# Mutating a nanobody against a cytoplasmic protein from Bacillota

The target was a cytoplasmic protein from Bacillota.

Target sequence: MSNKDIDLVKAKEHSAHNRQSLTTEQVCGCFFCQRIFDSKEIAWSDDDDTAMCPYCGIDAVIGESSGLPITKQFLRSMREYWFTESE

Starting nanobody, numbered sequentially along the chain: ELQLVESGGGLVQAGGSLTVSCAASGRTISDFTLGWSRQAPGKERELVAVIQPNGTKPYADTVKGRFTISRDNAKNTLYLQMNSLKPEDTAMYYCAAIGRDDRYTVYWGQGTQVTVSG

This is the structural model for those sequences.
């Protein structure tokens, strides 16, 4: 694996158990559907501590609070690494 | 291996309704995140509706209140009920399934055409 792949593995850690880090208004992105949105759009249930994308419903949401670049280019890289398509 | 086949597309007048279906085979759909995407000529494919295993149903803003996603696990089939159709809903509609256990493999169908006239 390249250094890029190692960084993408660590980056995914910010997509789980991220309720506390996403409570501050910030830019977020989903690395499945590649949409960029405001954290206010995330709908939380009382029991959830992991964000789901308000557009595609996948738990692939990262925010600026992680220190990660929330850009189309970075979200695409995360998608390509974490999501594979069947034939 | 999971296979997805869409059906039910066709020509419909603006204001009309249509249901498209996605029959799955090879694996059961109950554990997948399932969805409908669409692609109009000259545009990128866009996600329309999703249903997660827990029943959560996010919709694109452009279809909220008009489209309903559903599934029938006994028939291994996903549905999209489309009401109040508009010419801008004209697109090829694709069924998708996403498995979570092996780096999120995405399965796609071949698509069914929906054309809204008027």
């Amino acid at each position: 694996m390249s250094n890029k792949d190692i960084d993408l593995v660590k980056a995914k850690e910010h997509s789980a158990h991220n309720r506390q880090s996403l409570t501050t208004e910030q830019v977020c992105g989903c690395f499945f559907c590649q949409r960029i949105f405001d954290s206010k759009e995330i709908a939380w249930s009382d029991d959830d501590d992991t964000a789901m994308c308000p557009y595609c419903g996948i738990d692939a949401v990262i925010g600026e609070s992680s220190g990660l670049p929330i850009t189309k280019q970075f979200l695409r890289s995360m998608r390509e690494y974490w999501f594979t398509e069947s034939e | 291996e999971l296979q997805l086949v869409e059906s039910g597309g066709g020509l419909v007048q603006a204001g009309g309704s249509l249901t498209v279906s996605c029959a799955a085979s090879g694996r059961t759909i109950s554990d997948f995140t399932l969805g409908w995407s669409r692609q109009a000529p000259g545009k990128e494919r866009e996600l329309v509706a999703v249903i997660q295993p827990n029943g959560t149903k996010p919709y694109a803003d452009t279809v909220k209140g008009r489209f309903t996603i559903s599934r029938d696990n006994a028939k291994n089939t996903l549905y999209l009920q489309m009401n109040s159709l508009k010419p801008e809903d004209t697109a090829m509609y694709y069924c998708a399934a996403i498995g979570r256990d092996d780096r999120y493999t995405v399965y796609w169908g071949q698509g069914t055409q929906v054309t809204v006239s008027g």

All structures and binding effects described here were computed, and only experiments could confirm them.

## Design 1: isoleucine in place of Thr105

The first mutation put isoleucine in place of Thr105 in the binder's CDR3. The starting nanobody, which served as the parent, had no reliable placement on the target, so the threonine's contacts were unknown.

When introduced into this binder, isoleucine had no appreciable effect on predicted binding. The placement stayed uncertain after this exchange of a hydroxyl for more hydrocarbon, and the mutation was dropped.

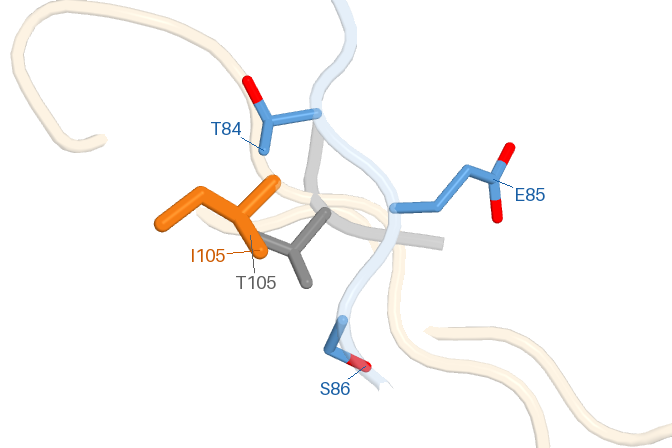
Isoleucine (orange) in place of binder Thr105 (gray), with target Thr84, Glu85 and Ser86 (blue). Each close-up shows one of several predicted models, with close polar atoms joined by dashes; some don't hold up in repeat predictions, and the text doesn't count them.

## Design 2: histidine in place of Tyr104

Histidine offered a smaller, more polar ring in place of Tyr104, a CDR3 residue with no established partners.

The predicted binding verdict on histidine was steady. The complex remained too uncertain to show what either ring touched, and the parent was kept.

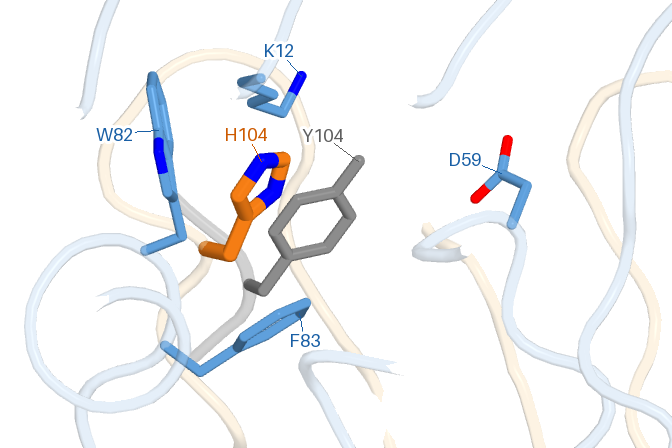
Histidine in place of binder Tyr104, with target Lys12, Asp59, Trp82 and Phe83.

## Design 3: proline in place of Val50

In the binder's CDR2, proline replaced Val50, whose contacts were likewise unknown.

Compared with the parent, this design produced about equivalent predicted binding. Proline restricts the backbone and removes an amide hydrogen, but no trustworthy binding geometry emerged in which to judge those effects. Valine stayed.

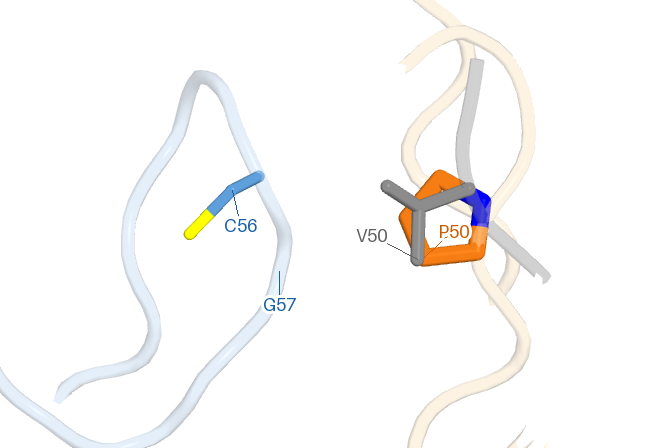
Proline in place of binder Val50, with target Cys56 and Gly57.

## Design 4: asparagine in place of Val106

Asparagine brought a polar amide in place of the hydrophobic Val106 in CDR3, which had no assignable contacts.

Introducing it impaired predicted binding, and it was discarded. The position may prefer a nonpolar side chain, although with neither version reliably placed, contacts could not explain the loss.

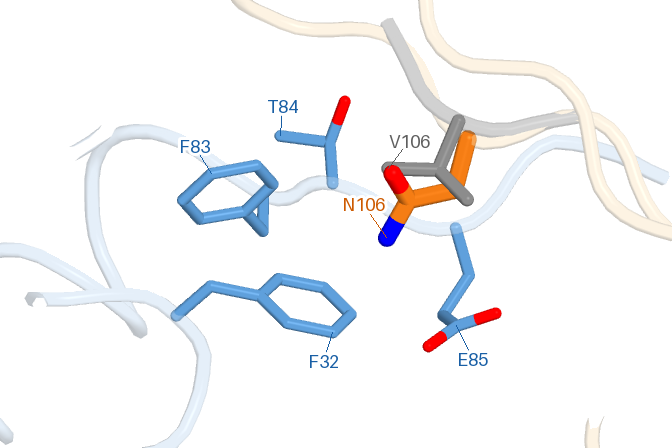
Asparagine in place of binder Val106, with the parent overlaid on the new pose and target Phe32, Phe83, Thr84 and Glu85 shown.

## Design 5: leucine in place of Gln52, threonine in place of Tyr104

This design combined leucine in place of Gln52 in CDR2 with threonine in place of Tyr104 in CDR3. Neither original residue had known partners.

The verdict on the pair was worsened predicted binding, and neither was kept. The complex was still ill defined, and the cost could have come from losing the amide, the aromatic ring or both.

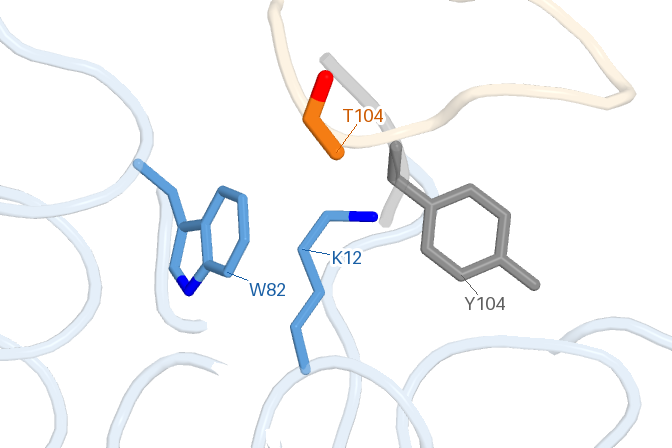
Threonine in place of binder Tyr104, with the parent overlaid on the new pose and target Lys12 and Trp82 shown.

## Design 6: valine in place of Thr105

Valine in place of the binder's Thr105, whose surroundings remained unresolved, preserved the branched shape while exchanging a hydroxyl for a methyl group.

Relative to the parent, valine gave much the same computed binding. It brought no clearer picture of the interface and was set aside.

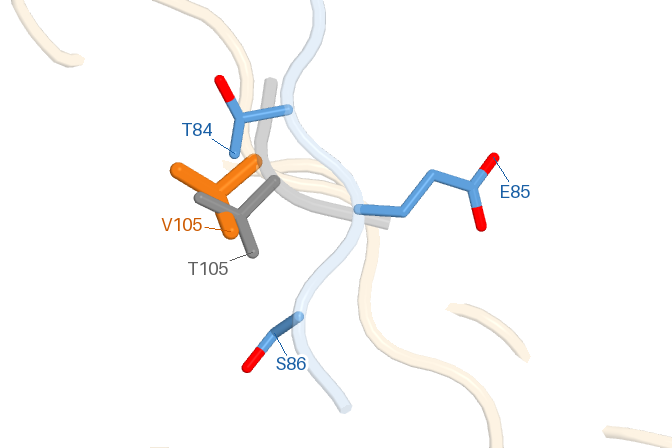
Valine in place of binder Thr105, with target Thr84, Glu85 and Ser86.

## Design 7: arginine in place of Tyr104, lysine in place of Thr105

Two positive charges entered CDR3, arginine in place of Tyr104 and lysine in place of Thr105. What the old residues touched was still undetermined.

Together, the mutations left predicted binding essentially unchanged. Although the target is acidic overall, added positive charge here did not settle the binder onto a definite site, and the parent stood.

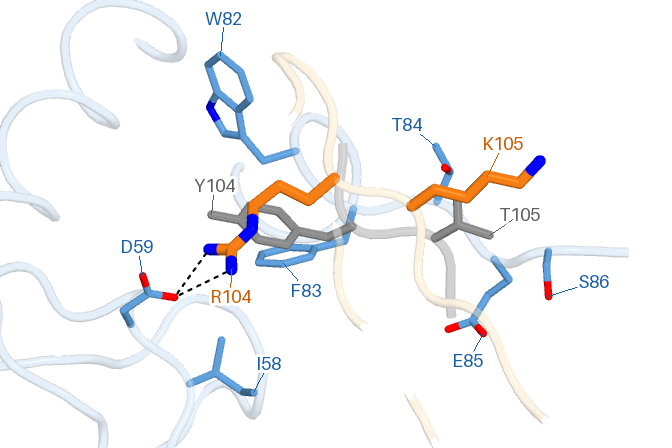
Arginine and lysine in place of binder Tyr104 and Thr105, with target Ile58, Asp59 and Trp82 through Ser86.

## Design 8: phenylalanine in place of Pro58

Phenylalanine went in place of Pro58 in the binder's CDR2, another residue without assignable contacts.

The predicted binding verdict was a large improvement. The binder now took up a credible position, with Phe58 lying against the target loop formed by Pro54, Tyr55, Cys56 and Gly57. The broad aromatic ring probably supplied a packing surface that proline could not, and freeing the backbone may also have helped. This design became the parent.

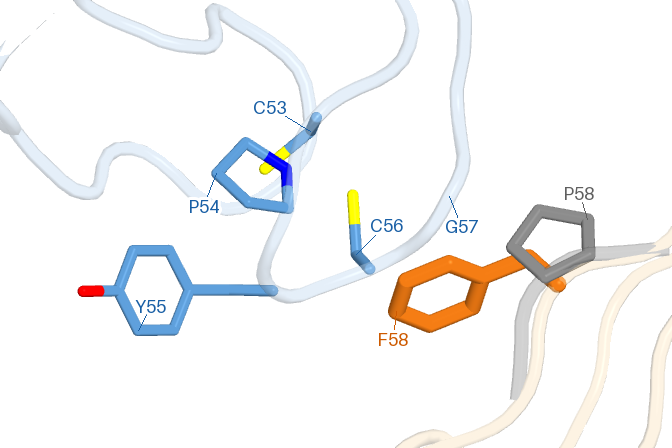
Phenylalanine in place of binder Pro58, with the old binder overlaid on the new pose and target Cys53 through Gly57 shown.

## Design 9: aspartate in place of Asn54, lysine in place of Arg103

Aspartate replaced Asn54 in CDR2, which only grazed target Asp48. Lysine replaced Arg103 in CDR3, which hydrogen-bonded to target Tyr81 and rested against Tyr81 and Trp82.

Compared with the parent, the pair produced roughly equivalent predicted binding and was not retained. Asp54 sat near the like charge of target Asp48, while Lys103 kept both aromatic neighbors and bonded to the Tyr81 backbone. Either both changes mattered little or their effects offset each other.

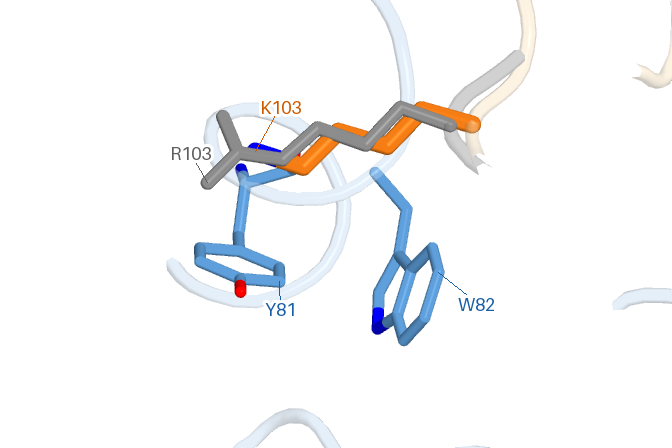
Lysine in place of binder Arg103, with target Tyr81 and Trp82.

## Design 10: proline in place of Gln52, histidine in place of Tyr107

Proline replaced binder Gln52, which touched target Met52 and hydrogen-bonded to the backbone of Gly57. Histidine replaced Tyr107 in CDR3, which leaned on target Ser86.

When introduced together, these mutations impaired predicted binding and were rejected. The Met52 and Ser86 contacts survived, but the Gly57 bond disappeared. Despite some new packing elsewhere, binder Arg103 also left target Tyr81 and approached the positive Lys12. Lost hydrogen bonds and charge repulsion were plausible causes, though neither mutation could be blamed alone.

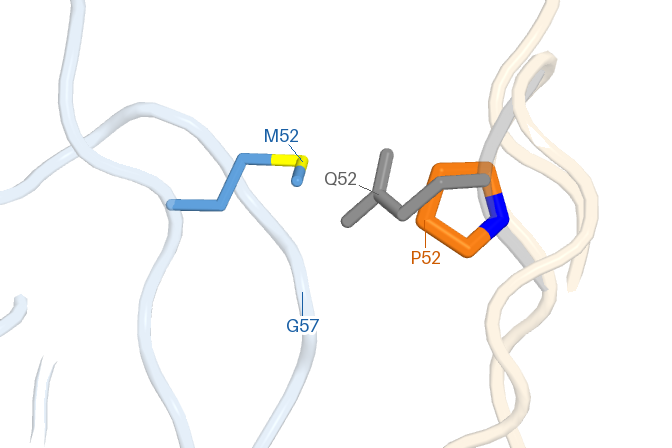
Proline in place of binder Gln52, with the parent overlaid on the new pose and target Met52 and Gly57 shown.

## Design 11: asparagine in place of Val106, alongside Phe58

Asparagine in place of Val106 was tried again, now in the parent carrying Phe58. Here the valine nestled against target Phe83 and Glu85, and its backbone paired with those of Thr84 and Ser86.

The verdict was worsened predicted binding, so valine stayed. Asparagine preserved the backbone pairing and added hydrogen bonds to target Glu85 and Ser86, but lost Phe83. Polar groups must give up water to bond across an interface, so the new bonds probably repaid too little of the lost hydrophobic contact.

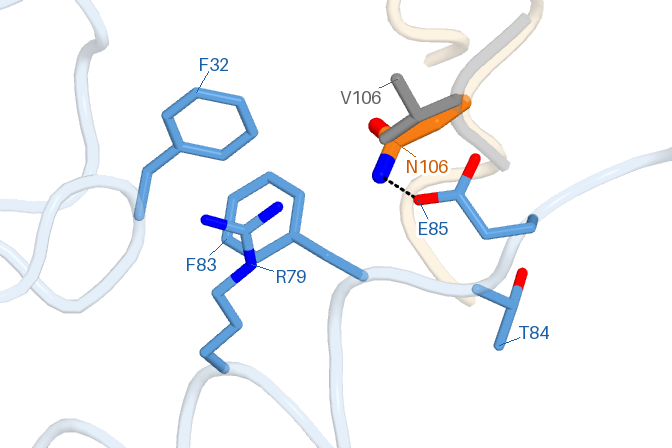
Asparagine in place of binder Val106, with target Phe32, Arg79, Phe83, Thr84 and Glu85.

## Design 12: tyrosine in place of Asp102, lysine in place of Arg103

In CDR3, tyrosine replaced Asp102, which scarcely reached target Trp82. Lysine again replaced Arg103, which lay against target Tyr81 and Trp82 and hydrogen-bonded to the former.

Compared with the parent, this design produced tighter predicted binding, and both mutations were carried forward. Tyr102 packed against target Trp82, while Lys103 contacted both rings and bonded to the Tyr81 backbone. Binder Val106, however, lost touch with target Phe83. The new aromatic contact was a plausible source of the gain, but neither mutation was tested alone.

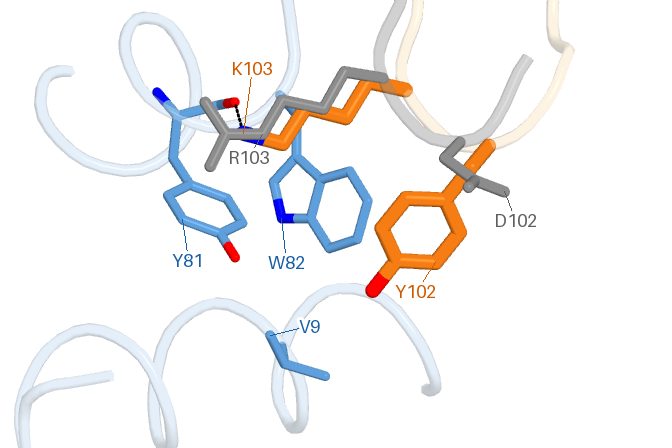
Tyrosine and lysine in place of binder Asp102 and Arg103, with target Val9, Tyr81 and Trp82.

## Design 13: isoleucine in place of Arg100

Isoleucine went in place of Arg100, a CDR3 residue that formed a salt bridge with target Asp59.

Introducing it impaired predicted binding. Ile100 found no lasting partner, and binder Val50 lost its contact with target Ile58. A short, uncharged side chain apparently could not substitute for arginine's reach and charge opposite the aspartate. Arginine was retained.

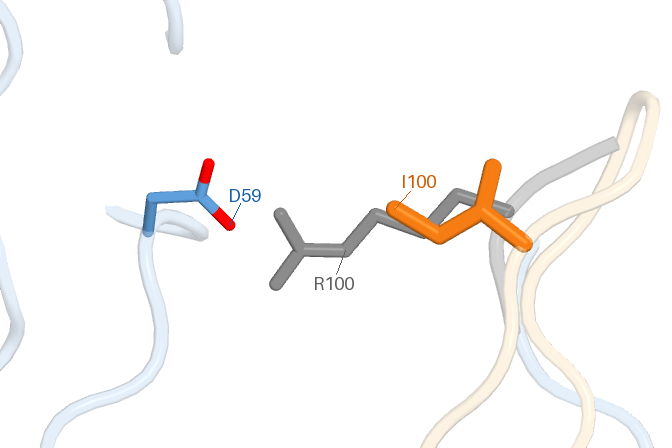
Isoleucine in place of binder Arg100, with target Asp59.

## Design 14: phenylalanine in place of Ile98, glutamine in place of Tyr107

Phenylalanine replaced Ile98 in CDR3, which sat against target Phe32 and Ile58. Glutamine replaced binder Tyr107, which rested on target Ser86.

The computed verdict was much weaker binding, and both were discarded. Yet Phe98 kept the old partners and added target Phe83, Gln107 hydrogen-bonded to Ser86, and binder Val106 regained Phe83. These contacts did not explain the loss. Crowding at position 98 or removal of the ring at 107 might have contributed.

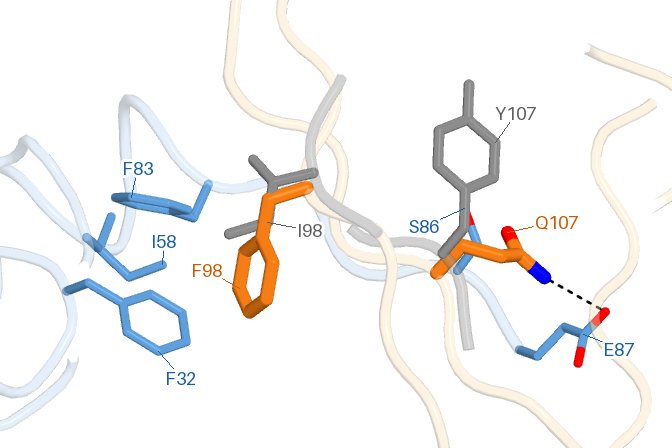
Phenylalanine and glutamine in place of binder Ile98 and Tyr107, with target Phe32, Ile58, Phe83, Ser86 and Glu87.

## Design 15: tyrosine in place of Thr105

Tyrosine went in place of binder Thr105, which in this parent touched target Ser86.

Against the parent, tyrosine produced looser predicted binding and was dropped. The ring lay on target Thr84 instead. Among other shifts, binder Phe58 traded target Pro54 and Tyr55 for Met52, and binder Val50 lost target Ile58. Accommodating the ring may have nudged the whole binder and disturbed its CDR2 packing.

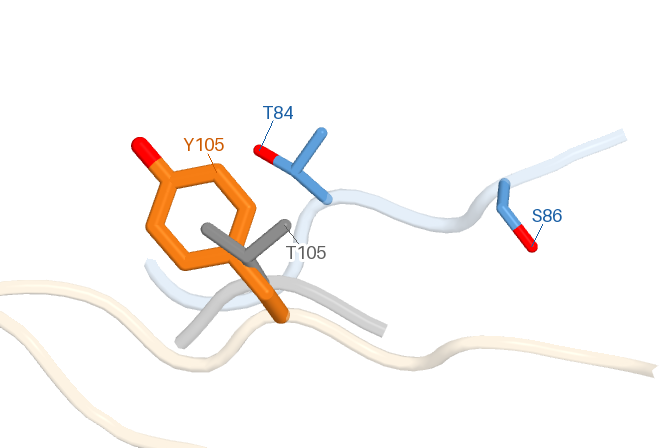
Tyrosine in place of binder Thr105, with target Thr84 and Ser86.

## Design 16: asparagine in place of Phe58

Asparagine replaced binder Phe58, whose ring covered the target loop from Pro54 to Gly57.

When introduced into this binder, it severely impaired predicted binding. Asn58 only brushed target Pro54, Tyr55 and Gly57, and binder Val50 slipped off target Ile58. Since both proline and asparagine fared far worse than phenylalanine, the earlier gain probably came from the ring itself more than from removing proline. Phe58 stayed.

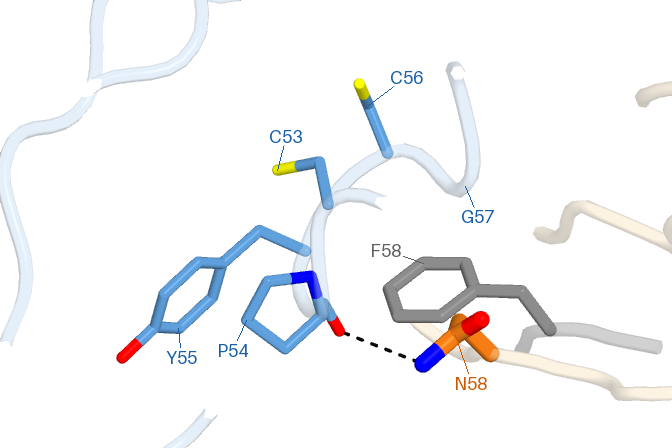
Asparagine in place of binder Phe58, with target Cys53 through Gly57.

## Design 17: isoleucine in place of Val106

Isoleucine in place of binder Val106 added one carbon to the side chain. The valine touched target Glu85 and made backbone hydrogen bonds with Thr84 and Ser86.

The verdict was improved predicted binding, and this design became the parent. Ile106 kept those interactions and also reached target Phe32 and Phe83. It seemed to fill a hydrophobic space that valine left partly empty, a reading consistent with both losses on asparagine.

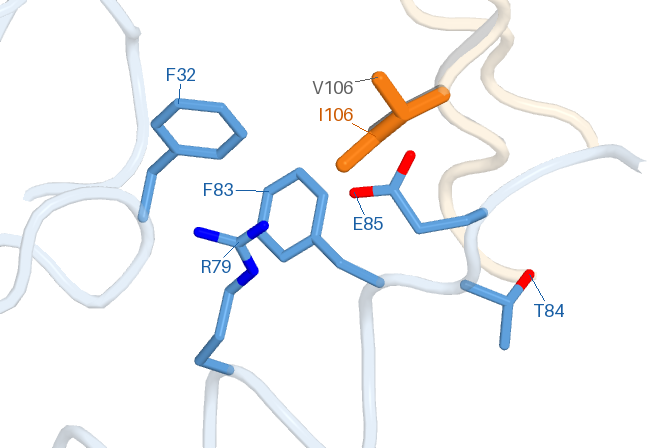
Isoleucine in place of binder Val106, with target Phe32, Arg79, Phe83, Thr84 and Glu85.

## Design 18: lysine in place of Thr105

Lysine, this time on its own, replaced binder Thr105, which lay against target Ser86.

Compared with the parent, it produced looser predicted binding and was not kept. Lysine still touched Ser86, so the contacts offered no explanation. Threonine's branched side chain favors an extended backbone and may have better supported its neighbors' pairing with the target.

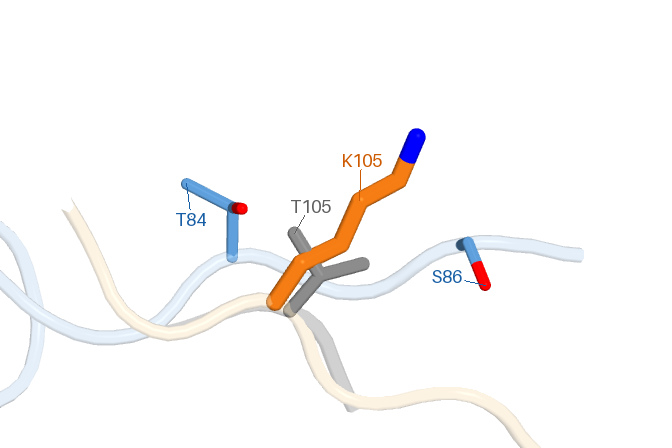
Lysine in place of binder Thr105, with target Thr84 and Ser86.

## Design 19: threonine in place of Lys103

Threonine replaced binder Lys103, which stretched along target Tyr81 and Trp82 and hydrogen-bonded to the Tyr81 backbone.

Introducing threonine impaired predicted binding, so lysine remained. Thr103 still touched Trp82 but lost both its packing and its bond with Tyr81. Length probably mattered, since arginine and lysine could each span that distance and present a hydrogen-bond donor.

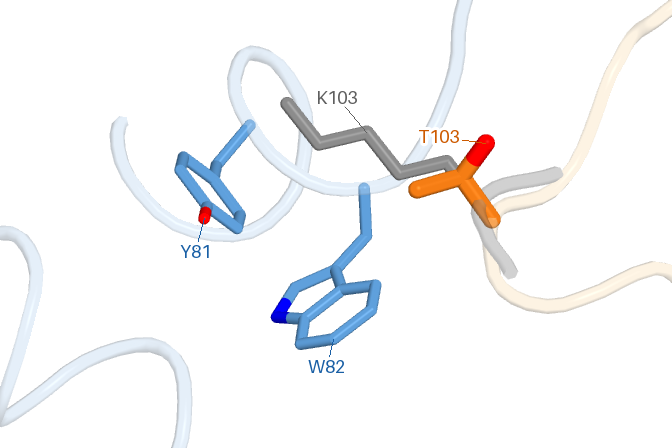
Threonine in place of binder Lys103, with target Tyr81 and Trp82.

## The final design

The best design overall was design 17: ELQLVESGGGLVQAGGSLTVSCAASGRTISDFTLGWSRQAPGKERELVAVIQPNGTKFYADTVKGRFTISRDNAKNTLYLQMNSLKPEDTAMYYCAAIGRDYKYTIYWGQGTQVTVSG

It carried phenylalanine in place of Pro58, tyrosine in place of Asp102, lysine in place of Arg103 and isoleucine in place of Val106. Its predicted binding was far better than that of the starting nanobody, and its interface was modelled with moderate confidence.

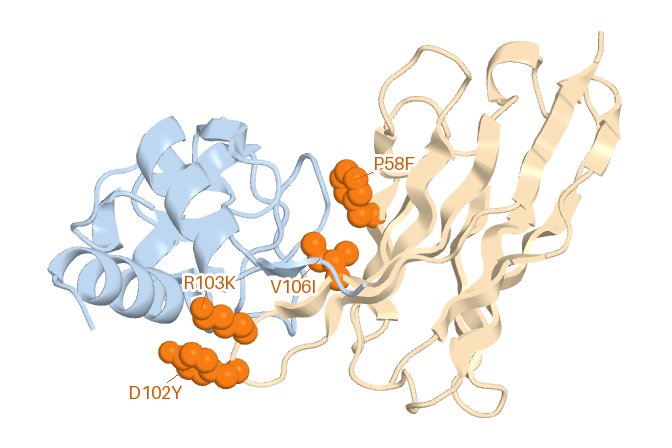
The final complex, with the target in pale blue, the binder in pale orange and side chains that differ from the start as orange spheres.

## What this target wants from a binder

The predictions favored hydrophobic packing at two binder positions: an aromatic ring at 58, against the target's Pro54 to Gly57 loop, and isoleucine at 106, against target Phe32 and Phe83. They also favored arginine at 100 opposite target Asp59, and tyrosine at 102 together with a long hydrogen-bond donor at 103, beside target Tyr81 and Trp82.

In the final model, the backbones of binder Tyr104 and Ile106 paired with the target's Trp82 to Ser86 stretch, and threonine was preferred between them over tyrosine or lysine. Binder Gln52, Ile98 and Tyr107 also made contact and seemed best preserved, although they were changed only in double mutants.

The predictions argued against small polar residues at 58 or 106, a short side chain at 103 and removal of the salt bridge at 100. Extra contacts alone were no guarantee of better predicted binding, particularly when new hydrogen bonds came at the expense of hydrophobic packing.